# Two Helices Against a Tetratricopeptide Repeat Protein

The target is a tetratricopeptide repeat family protein from Rickettsia, or possibly one domain of it. Such repeats are pairs of helices that stack side by side and often serve as docking surfaces for other proteins.

Target sequence: MKTIKKAFIQKIKKCTFIFTVPLIFFSSAFAENSTNTINTKQQIVQQSKIQDPSILAEEYLNIGKSFYKLGKYQEAIKNLNLSIKYKAHYADAYNYKGMALAKLRKYEEAIKNYDLAIKYEPDFAEAYSNKGNSLNNLGKYQEAIKSLDFALKYKPYFAVAYNNKGISYQALGKHQEAIENFNLALKYNPRYPEAYYNKGISLMSLWQHQEAIENYNLAIKYKLELS

The binder is a 78-residue minibinder with two helices and a long tail, rich first in aspartate and then in phenylalanine.

Starting binder sequence: MKKRKKRLKKAMKILLRFLKKILKREEEMKEKGTDDKILEAFKKKTYKEFRKLDAKLWPLLREDDDDDDNDDFFLFFF

Co-folded model of the target and the binder:
């Protein structure tokens, strides 16, 4: 994951199209190296786009997202900070920065960024759900449920939020409530291996072996199909 | 990736075999009229053993997703 020249070049091309690559260069490094036309286009785009803060903010967000998908979370955060520099009230950038911090297991810092995302977009269901997940990882299960209830207020069919709420109830020993939430997660995403697995754990805690076995079978079935 | 899927299948098979053994043993204890307090102790001990097996399975289920996401190296080969 540290250094993949080909994929890094492709990500740079896609993420920095406005700055350098598409410029022209986009696109493939080979085409960019060859022509005066590409150099001229790059220079024009750089001059016009580098001076527009809204465009710069969006480009750094997209670069940050690309590094996040590559698992390069520190590089993602660097670019998301640049995005925030050019657009200070950019809820999406704060949310992705929180996501990258959570992948680094920095859950308290992640929550601070989710709170900023929510401050600038109060109906941001994904940020509430991501906050709930980080609160669960900190063992703050009742606070997680509150955040997840806001996620579900703004996005009622949000399978991930139901699964995370089920995990919170499970950790509190409320296995019937956990199963109800896992069932809602499965209603809105029927091929959700983690929700089947988590439901199986709560069913086992209620000594419902046959139903637990059925859910574990479905968890592995759908995990293998998605892989 | 194939090795992680193979370990997931093996670990799940072990868990399902364990659960089937527990079900059979509980039925045998009930047929013999085993005292309710002894049955409850059996359930409590068995649940602890189940949680140990679950702890081995959980990383395989979650880390495969994280590895795929974290390891966008494989996406670099597109």
């Amino acid at each position: 994951m540290k250094t993949i020249k080909k994929a890094f070049i492709q990500k740079i091309k896609k993420c920095t199209f406005i700055f350098t690559v598409p410029l022209i260069f986009f696109s493939s490094a080979f085409a960019e190296n060859s022509t005066n036309t590409i150099n001229t286009k790059q220079q024009i785009v750089q001059q016009s786009k580098i001076q527009d803060p809204s465009i710069l903010a969006e480009e750094y967000l997209n670069i940050g997202k690309s590094f996040y998908k590559l698992g390069k979370y520190q590089e993602a955060i660097k670019n998301l900070n640049l995005s925030i520099k050019y657009k200070a009230h950019y809820a999406d950038a704060y949310n992705y920065k929180g996501m990258a911090l959570a992948k680094l297991r920095k859950y308290e810092e992640a929550i601070k960024n989710y709170d900023l995302a929510i401050k600038y977009e109060p109906d941001f269901a994904e940020a509430y759900s991501n906050k709930g997940n980080s609160l669960n990882n900190l063992g703050k299960y009742q606070e997680a449920i509150k955040s997840l209830d806001f996620a579900l207020k703004y996005k009622p069919y949000f399978a991930v939020a139901y699964n995370n709420k089920g995990i919170s109830y499970q950790a509190l020993g409320k296995h019937q409530e956990a199963i109800e939430n896992f069932n809602l997660a499965l209603k809105y995403n029927p091929r959700y291996p983690e929700a089947y697995y988590n439901k199986g754990i709560s069913l086992m805690s209620l000594w419902q072996h046959q139903e637990a076995i059925e859910n574990y079978n479905l968890a592995i079935k759908y995990k293998l199909e998605l892989s | 990736m194939k090795k992680r899927k193979k370990r997931l299948k093996k670990a799940m098979k072990i868990l399902l075999r364990f659960l089937k053994k527990i079900l059979k043993r509980e039925e045998e204890m009930k047929e013999k009229g085993t005292d309710d307090k002894i049955l409850e102790a059996f359930k409590k001990k068995t649940y602890k053993e189940f949680r140990k097996l679950d702890a081995k399975l959980w990383p395989l289920l979650r880390e495969d997703d994280d590895d795929d996401d974290n390891d966008d190296f494989f996406l670099f080969f597109f």

In the starting model, helix 1 lays a greasy stripe (Leu8, Met12, Leu15, Leu16, Leu19) along the target's Ile213, Tyr216, Ile220 and Leu224. Helix 2 places Phe42, Lys43 and Tyr47 around the target's Trp207 and Met204, while its Asp54, Trp58 and Leu61 gather at the target's Tyr197. Every structure and every gain, loss or tie described here is a computed estimate, not a laboratory measurement.

Each candidate below is compared with the parent sequence, meaning the best design up to that point.

1. The first candidate carries p.Asn70Thr and p.Phe73Leu, and it is this variant whose binding to the target is assessed here; that binding is predicted to be on par with that of the parent sequence, which stays unchanged. Both substitutions are in the tail. The binder's Asn70 only grazes the target's Tyr73 and Lys103, and Phe73 has no lasting partner. Neither replacement finds one, which fits a level result.

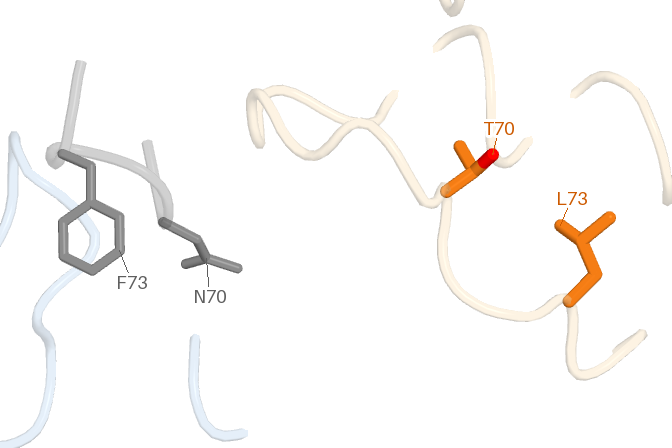
Close-up of p.Asn70Thr and p.Phe73Leu, with the old side chains in gray and the new ones in orange; no target residue is near enough to be drawn. Throughout, dashed lines are the polar contacts of just the one model drawn; some don't hold up in repeat predictions, and the text doesn't count them.

2. The p.Lys43Met and p.Phe76Tyr mutant should, by prediction, bind the target less avidly than the parent sequence, so neither substitution is kept. In helix 2, the parent's Lys43 lies against the target's Trp207; Phe76, in the tail, has no steady contact. The variant's modelled pose is too uncertain to show what replaces them. Losing lysine's positive charge may matter, but the pair was tested together.

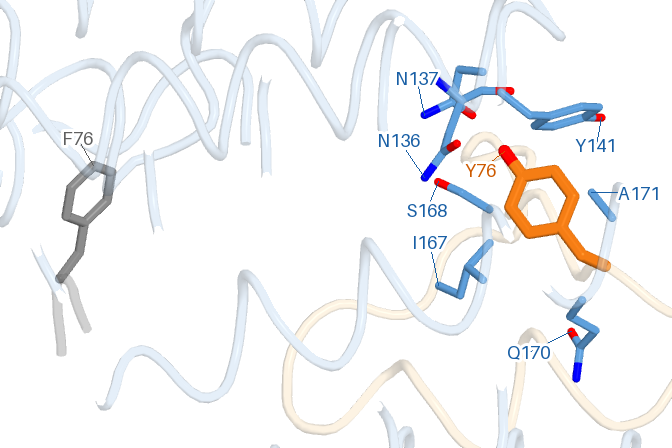
Close-up of p.Phe76Tyr, with the target's Asn136, Asn137, Tyr141, Ile167, Ser168, Gln170 and Ala171.

3. The affinity of the p.Leu19Ile and p.Leu57Phe variant for the target is predicted to have increased, and both substitutions carry forward into a new parent sequence. Leu19, in helix 1, touches the target's Met204, Ile213 and Tyr216; Ile19 keeps all three and adds His209. In helix 2, Leu57 only skims the target's Tyr197, whereas Phe57 settles against it. Fuller nonpolar contact may help, though the two contributions are not separated.

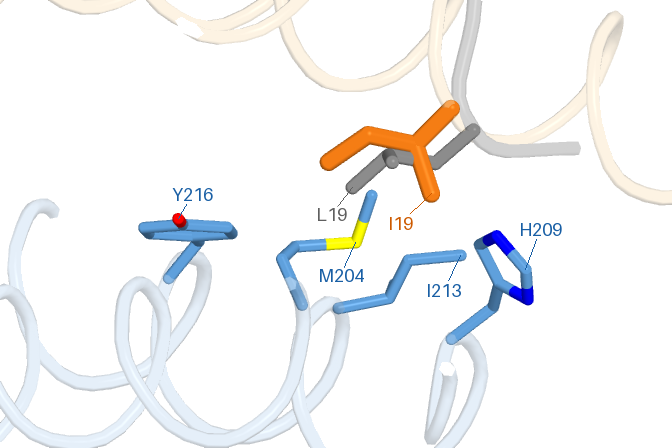
Close-up of p.Leu19Ile, with the target's Met204, His209, Ile213 and Tyr216.

4. If p.Phe42Asn and p.Lys43Val are introduced into the binder, binding to the target is predicted to weaken greatly, and the parent sequence stands. Both residues are in helix 2 near the target's Trp207: Phe42 at its edge, Lys43 in firmer contact. No dependable pose emerges for the variant. Asparagine is polar and valine short and uncharged, so this corner may lose much of its grip, but the blame cannot be divided.

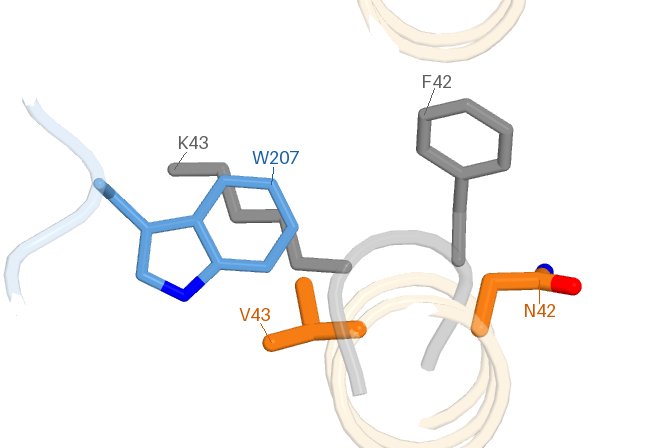
Close-up of p.Phe42Asn and p.Lys43Val, with the target's Trp207.

5. For the p.Lys20Glu and p.Phe78Thr variant, predicted affinity relative to the parent sequence stays level, and neither substitution is adopted. Position 20, in helix 1, just grazes the target's Ile213 as lysine and as glutamate. Position 78, at the end of the tail, touches nothing steadily in either form. With so little contact at stake, a reversed charge may simply go unnoticed.

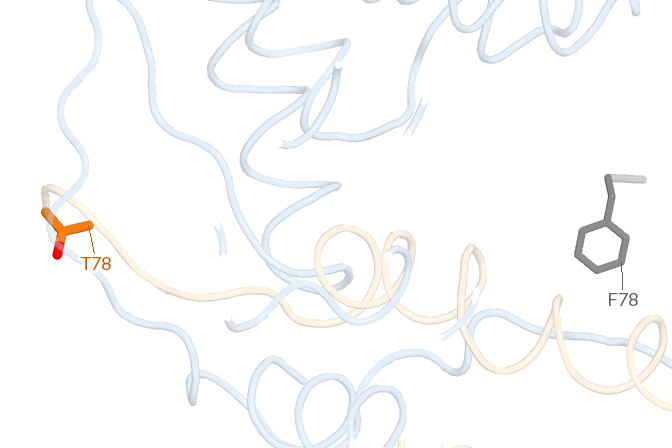
Close-up of p.Phe78Thr; no target residue is near enough to be drawn.

6. p.Lys20Glu and p.Leu61Tyr may render the binder, by prediction, about as potent as the parent sequence at binding the target, so the parent remains. Leu61, near the end of helix 2, lies against the target's Pro193, Glu194, Tyr197 and Lys223. Tyr61 gives up Glu194 but reaches Ala219, and its side chain hydrogen-bonds to the backbone of Pro193 and Ala219. The contacts alone do not explain why these gains bring no advantage.

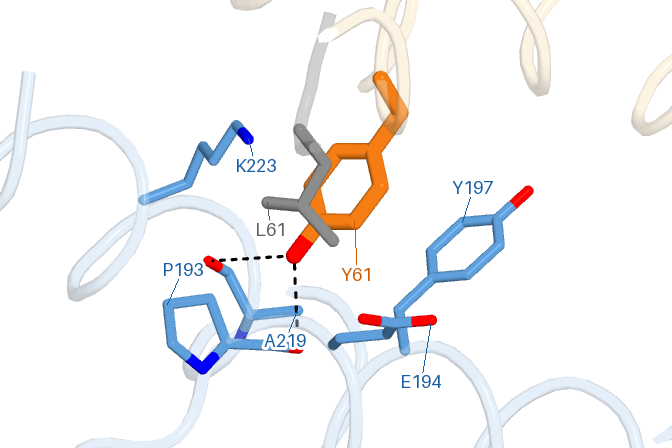
Close-up of p.Leu61Tyr, with the target's Pro193, Glu194, Tyr197, Ala219 and Lys223.

7. The next candidate combines p.Asp54Trp and p.Phe76Val, and it is this variant whose binding to the target is assessed here; that binding is predicted to be far weaker than that of the parent sequence, which is retained. The parent's Asp54, in helix 2, hydrogen-bonds to the target's Tyr197 and touches Ile201. Phe76 has no steady partner. The variant's pose is unreliable, but tryptophan is far bulkier than aspartate and lacks its charge, a plausible source of trouble.

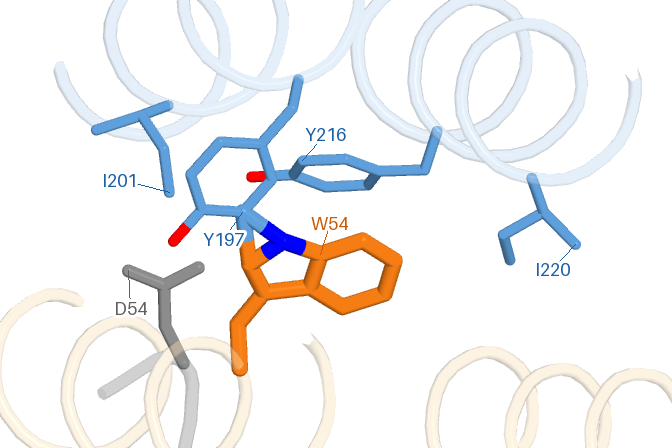
Close-up of p.Asp54Trp, with the target's Tyr197, Ile201, Tyr216 and Ile220.

8. The p.Leu8Ala and p.Leu60Met mutant should, by prediction, bind the target less avidly than the parent sequence, and both substitutions are dropped. In helix 1, Leu8 nestles against the target's Ile220 and Lys223; Ala8 merely brushes Ile220. Residue 60, in helix 2, has no steady contact before or after. The small alanine probably leaves nonpolar surface uncovered, although the pose also shifts elsewhere.

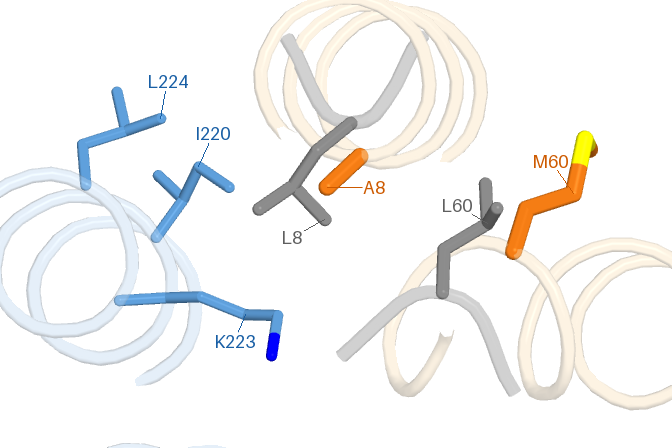
Close-up of p.Leu8Ala and p.Leu60Met, with the target's Ile220, Lys223 and Leu224.

9. The affinity of the p.Leu61Trp and p.Phe77Thr variant for the target is predicted to have increased, and both substitutions join the parent sequence. Trp61 keeps the target's Pro193, Tyr197 and Lys223, gives up Glu194, and adds Ala219 and Ile220. The backbone hydrogen bond to Lys223 survives. In the tail, Phe77 had no steady partner, and Thr77 grazes Gln170 and Asn198. Tryptophan's broad ring system may cover more of the surface, but the pair was not separated.

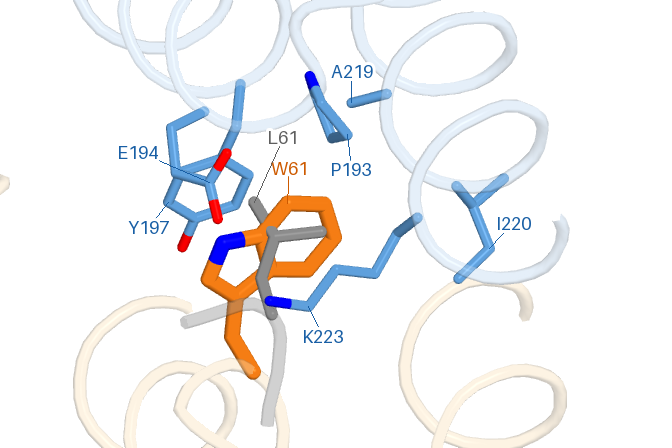
Close-up of p.Leu61Trp, with the target's Pro193, Glu194, Tyr197, Ala219, Ile220 and Lys223.

10. If p.Leu23Ala, p.Tyr47Phe, p.Phe50Trp and p.Trp58Tyr are introduced into the binder, binding to the target is predicted to improve greatly, and all four carry forward. Ala23, in helix 1, keeps the target's His209. In helix 2, residue 47 trades Met204 for Trp207 while holding Ser205; residue 50 trades Tyr216 for Ile201 while holding Met204; and residue 58 stays on Tyr197. The tail's Phe74 now also meets Glu194. Better-fitting aromatic side chains are a reasonable guess, but the credit belongs to the group.

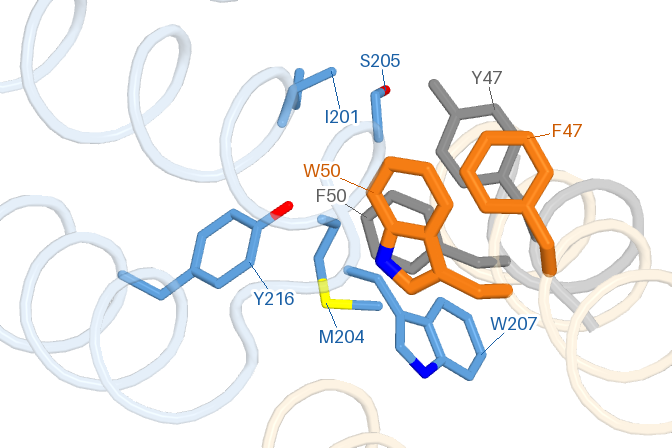
Close-up of p.Tyr47Phe and p.Phe50Trp, with the target's Ile201, Met204, Ser205, Trp207 and Tyr216.

11. For the p.Leu8Val, p.Ile19Leu, p.Lys43Ala and p.Thr77Val variant, predicted affinity relative to the parent sequence falls sharply, and nothing is carried forward. The parent's Leu8 touches the target's Ile220, Ile19 spans Met204, His209, Ile213 and Tyr216, Lys43 lies on Trp207, and Thr77 skims Gln170. No trustworthy pose shows the new contacts. Valine and alanine are smaller than the residues they replace, so lost coverage is possible, but the culprit is unknown.

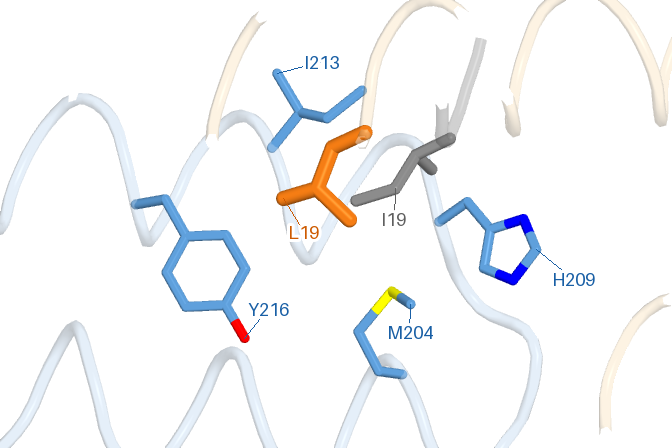
Close-up of p.Ile19Leu, with the target's Met204, His209, Ile213 and Tyr216.

12. p.Lys9Val, p.Lys20Ile, p.Asp72Ile and p.Leu75Thr may render the binder, by prediction, much less potent than the parent sequence at binding the target, so the parent holds. In helix 1, Val9 keeps the target's Leu224 and adds Lys223, while Ile20 keeps Ile213. In the tail, Asp72 grazes Lys103 and Asn133; Ile72 instead makes a backbone hydrogen bond to Asn133. Leu75 loses Asn136 and Asn137 on becoming threonine. That lost contact may contribute, but four changes are entangled.

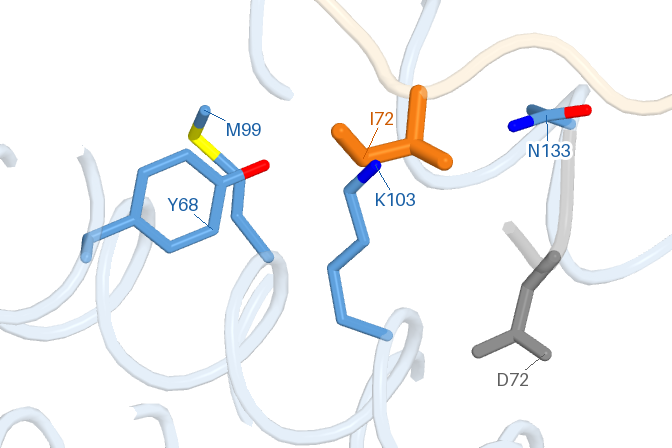
Close-up of p.Asp72Ile, with the target's Tyr68, Met99, Lys103 and Asn133.

13. This candidate pairs p.Lys5Glu with p.Glu63Asp, and it is this variant whose binding to the target is assessed here; that binding is predicted to be on par with that of the parent sequence, which is kept. Lys5, early in helix 1, touches the target's Leu224 and Ser227 and hydrogen-bonds to the backbone of Ser227. Glu5 retains both contacts and a hydrogen bond to Ser227. Residue 63 touches nothing steadily. Either charged side chain can apparently serve a polar serine.

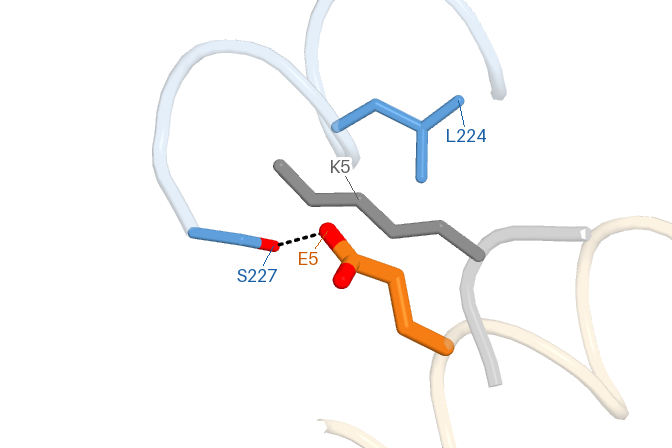
Close-up of p.Lys5Glu, with the target's Leu224 and Ser227.

14. The p.Phe57Thr and p.Tyr58Gly mutant should, by prediction, bind the target just as the parent sequence does, and neither substitution is adopted. Phe57 and Tyr58, in helix 2, both rest on the target's Tyr197. Thr57 still touches it, and Gly58 offers a backbone hydrogen bond instead of a side chain. Met12 of the binder also moves onto Tyr197, which may help offset the lost aromatic bulk.

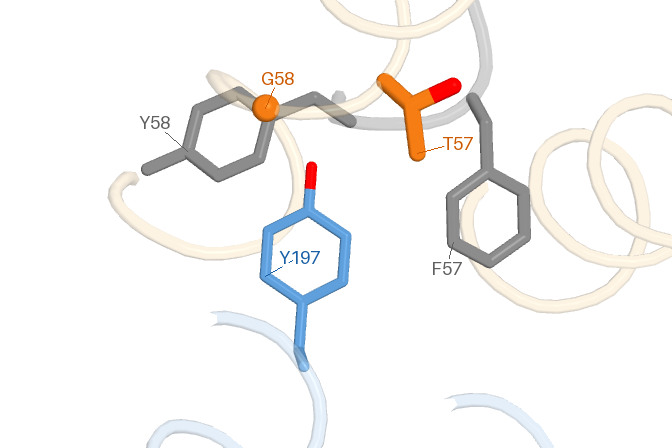
Close-up of p.Phe57Thr and p.Tyr58Gly, with the target's Tyr197.

15. The affinity of the p.Leu60Ala, p.Asn70Thr, p.Phe73Lys and p.Phe74Ser variant for the target is predicted to have decreased greatly, leaving the parent sequence in place. Phe73 rests on the target's Asn133 with a backbone hydrogen bond, and Phe74 meets Glu194. Lys73 only grazes Glu126 and Phe158; Ser74 only grazes Glu126. Thr70 skims Lys69 and Tyr96, and residue 60 remains without contact. Losing two aromatic rings may loosen the tail, though no single change is isolated.

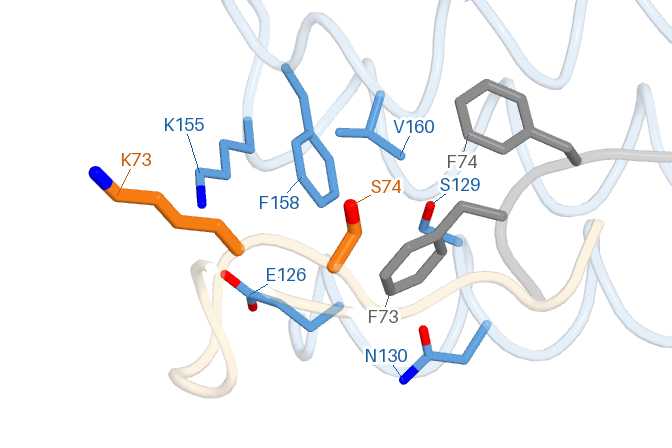
Close-up of p.Phe73Lys and p.Phe74Ser, with the target's Glu126, Ser129, Asn130, Lys155, Phe158 and Val160.

16. If p.Trp61Ile and p.Phe74Tyr are introduced into the binder, binding to the target is predicted to weaken greatly, so both are set aside. Ile61 keeps the target's Tyr197, Ala219 and Lys223, including the backbone hydrogen bond to Lys223, but loses Pro193 and Ile220. Tyr74 no longer holds Glu194. Isoleucine's smaller, nonaromatic side chain may cover too little here, although the tail change could share the blame.

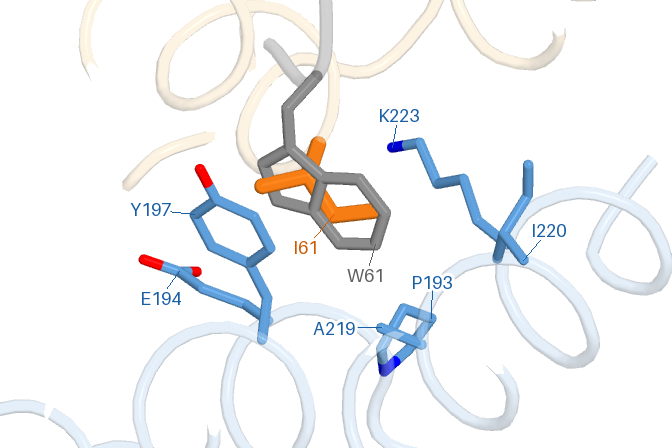
Close-up of p.Trp61Ile, with the target's Pro193, Glu194, Tyr197, Ala219, Ile220 and Lys223.

17. For the p.Thr46Val, p.Glu63Lys, p.Phe73Glu and p.Leu75Pro variant, predicted affinity relative to the parent sequence falls sharply, and the parent is unchanged. In helix 2, Val46 gains firmer contact with the target's Trp207, while residue 63 stays free of contact. In the tail, Glu73 loses Asn133, and Pro75 loses Asn136 and Asn137. Those vanished tail contacts may outweigh the gain at Trp207, but the four effects are not separated.

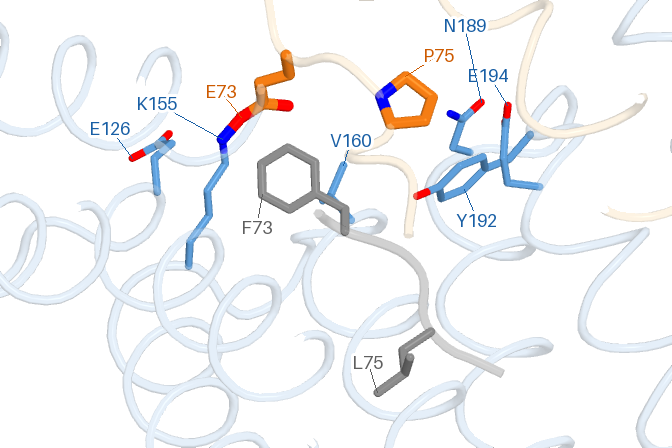
Close-up of p.Phe73Glu and p.Leu75Pro, with the target's Glu126, Lys155, Val160, Asn189, Tyr192 and Glu194.

The overall best is therefore the tenth candidate, which holds eight substitutions relative to the start: p.Leu19Ile, p.Leu23Ala, p.Tyr47Phe, p.Phe50Trp, p.Leu57Phe, p.Trp58Tyr, p.Leu61Trp and p.Phe77Thr. It is predicted to bind far more strongly than the starting design.

Final binder sequence: MKKRKKRLKKAMKILLRFIKKIAKREEEMKEKGTDDKILEAFKKKTFKEWRKLDAKFYPLWREDDDDDDNDDFFLFTF

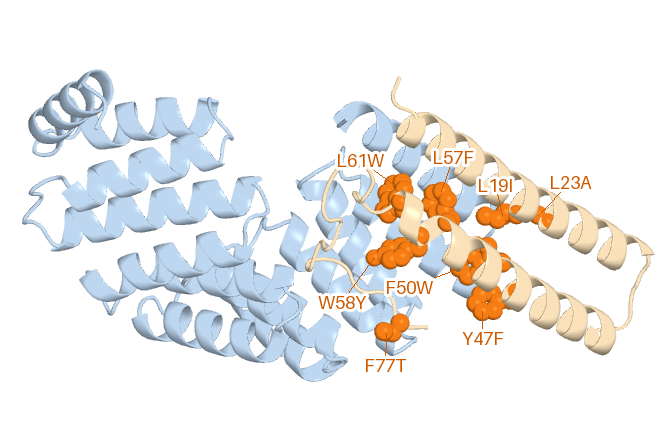
The whole final complex, with the target in pale blue, the binder in pale orange, and the side chains that differ from the start as orange spheres.

## What this target wants from a binder

The predictions favor a nonpolar stripe on helix 1, facing the target's Met204, Ile213, Tyr216 and Ile220. Leucine looks best at position 8: alanine and valine both appear in weaker candidates, though never alone. Isoleucine is favored at 19, again from grouped changes. Positions 5 and 20 are more forgiving, since glutamate replaces lysine at either one without a predicted loss.

On helix 2, the predictions favor phenylalanine at 47 and tryptophan at 50, as part of a successful group. Position 61 calls for a large aromatic: tryptophan arrives with a gain, tyrosine with a tie, and isoleucine with a large loss, each alongside another change. Keep lysine at 43, beside the target's Trp207, because methionine, valine and alanine all accompany losses. Keep aspartate at 54, where it can hydrogen-bond to the target's Tyr197; tryptophan there coincides with a large loss. Positions 57 and 58 tolerate smaller residues, at least together.

In the tail, the predictions favor keeping phenylalanine at 73 and 74 and leucine at 75, near the target's Asn133, Glu194, Asn136 and Asn137. Charged or small polar replacements, and proline at 75, appear only in much weaker candidates. Leucine at 73 was tolerated early on, before that residue had any steady contact. Because most of these changes were tested in combination, single substitutions would be the clearest next test.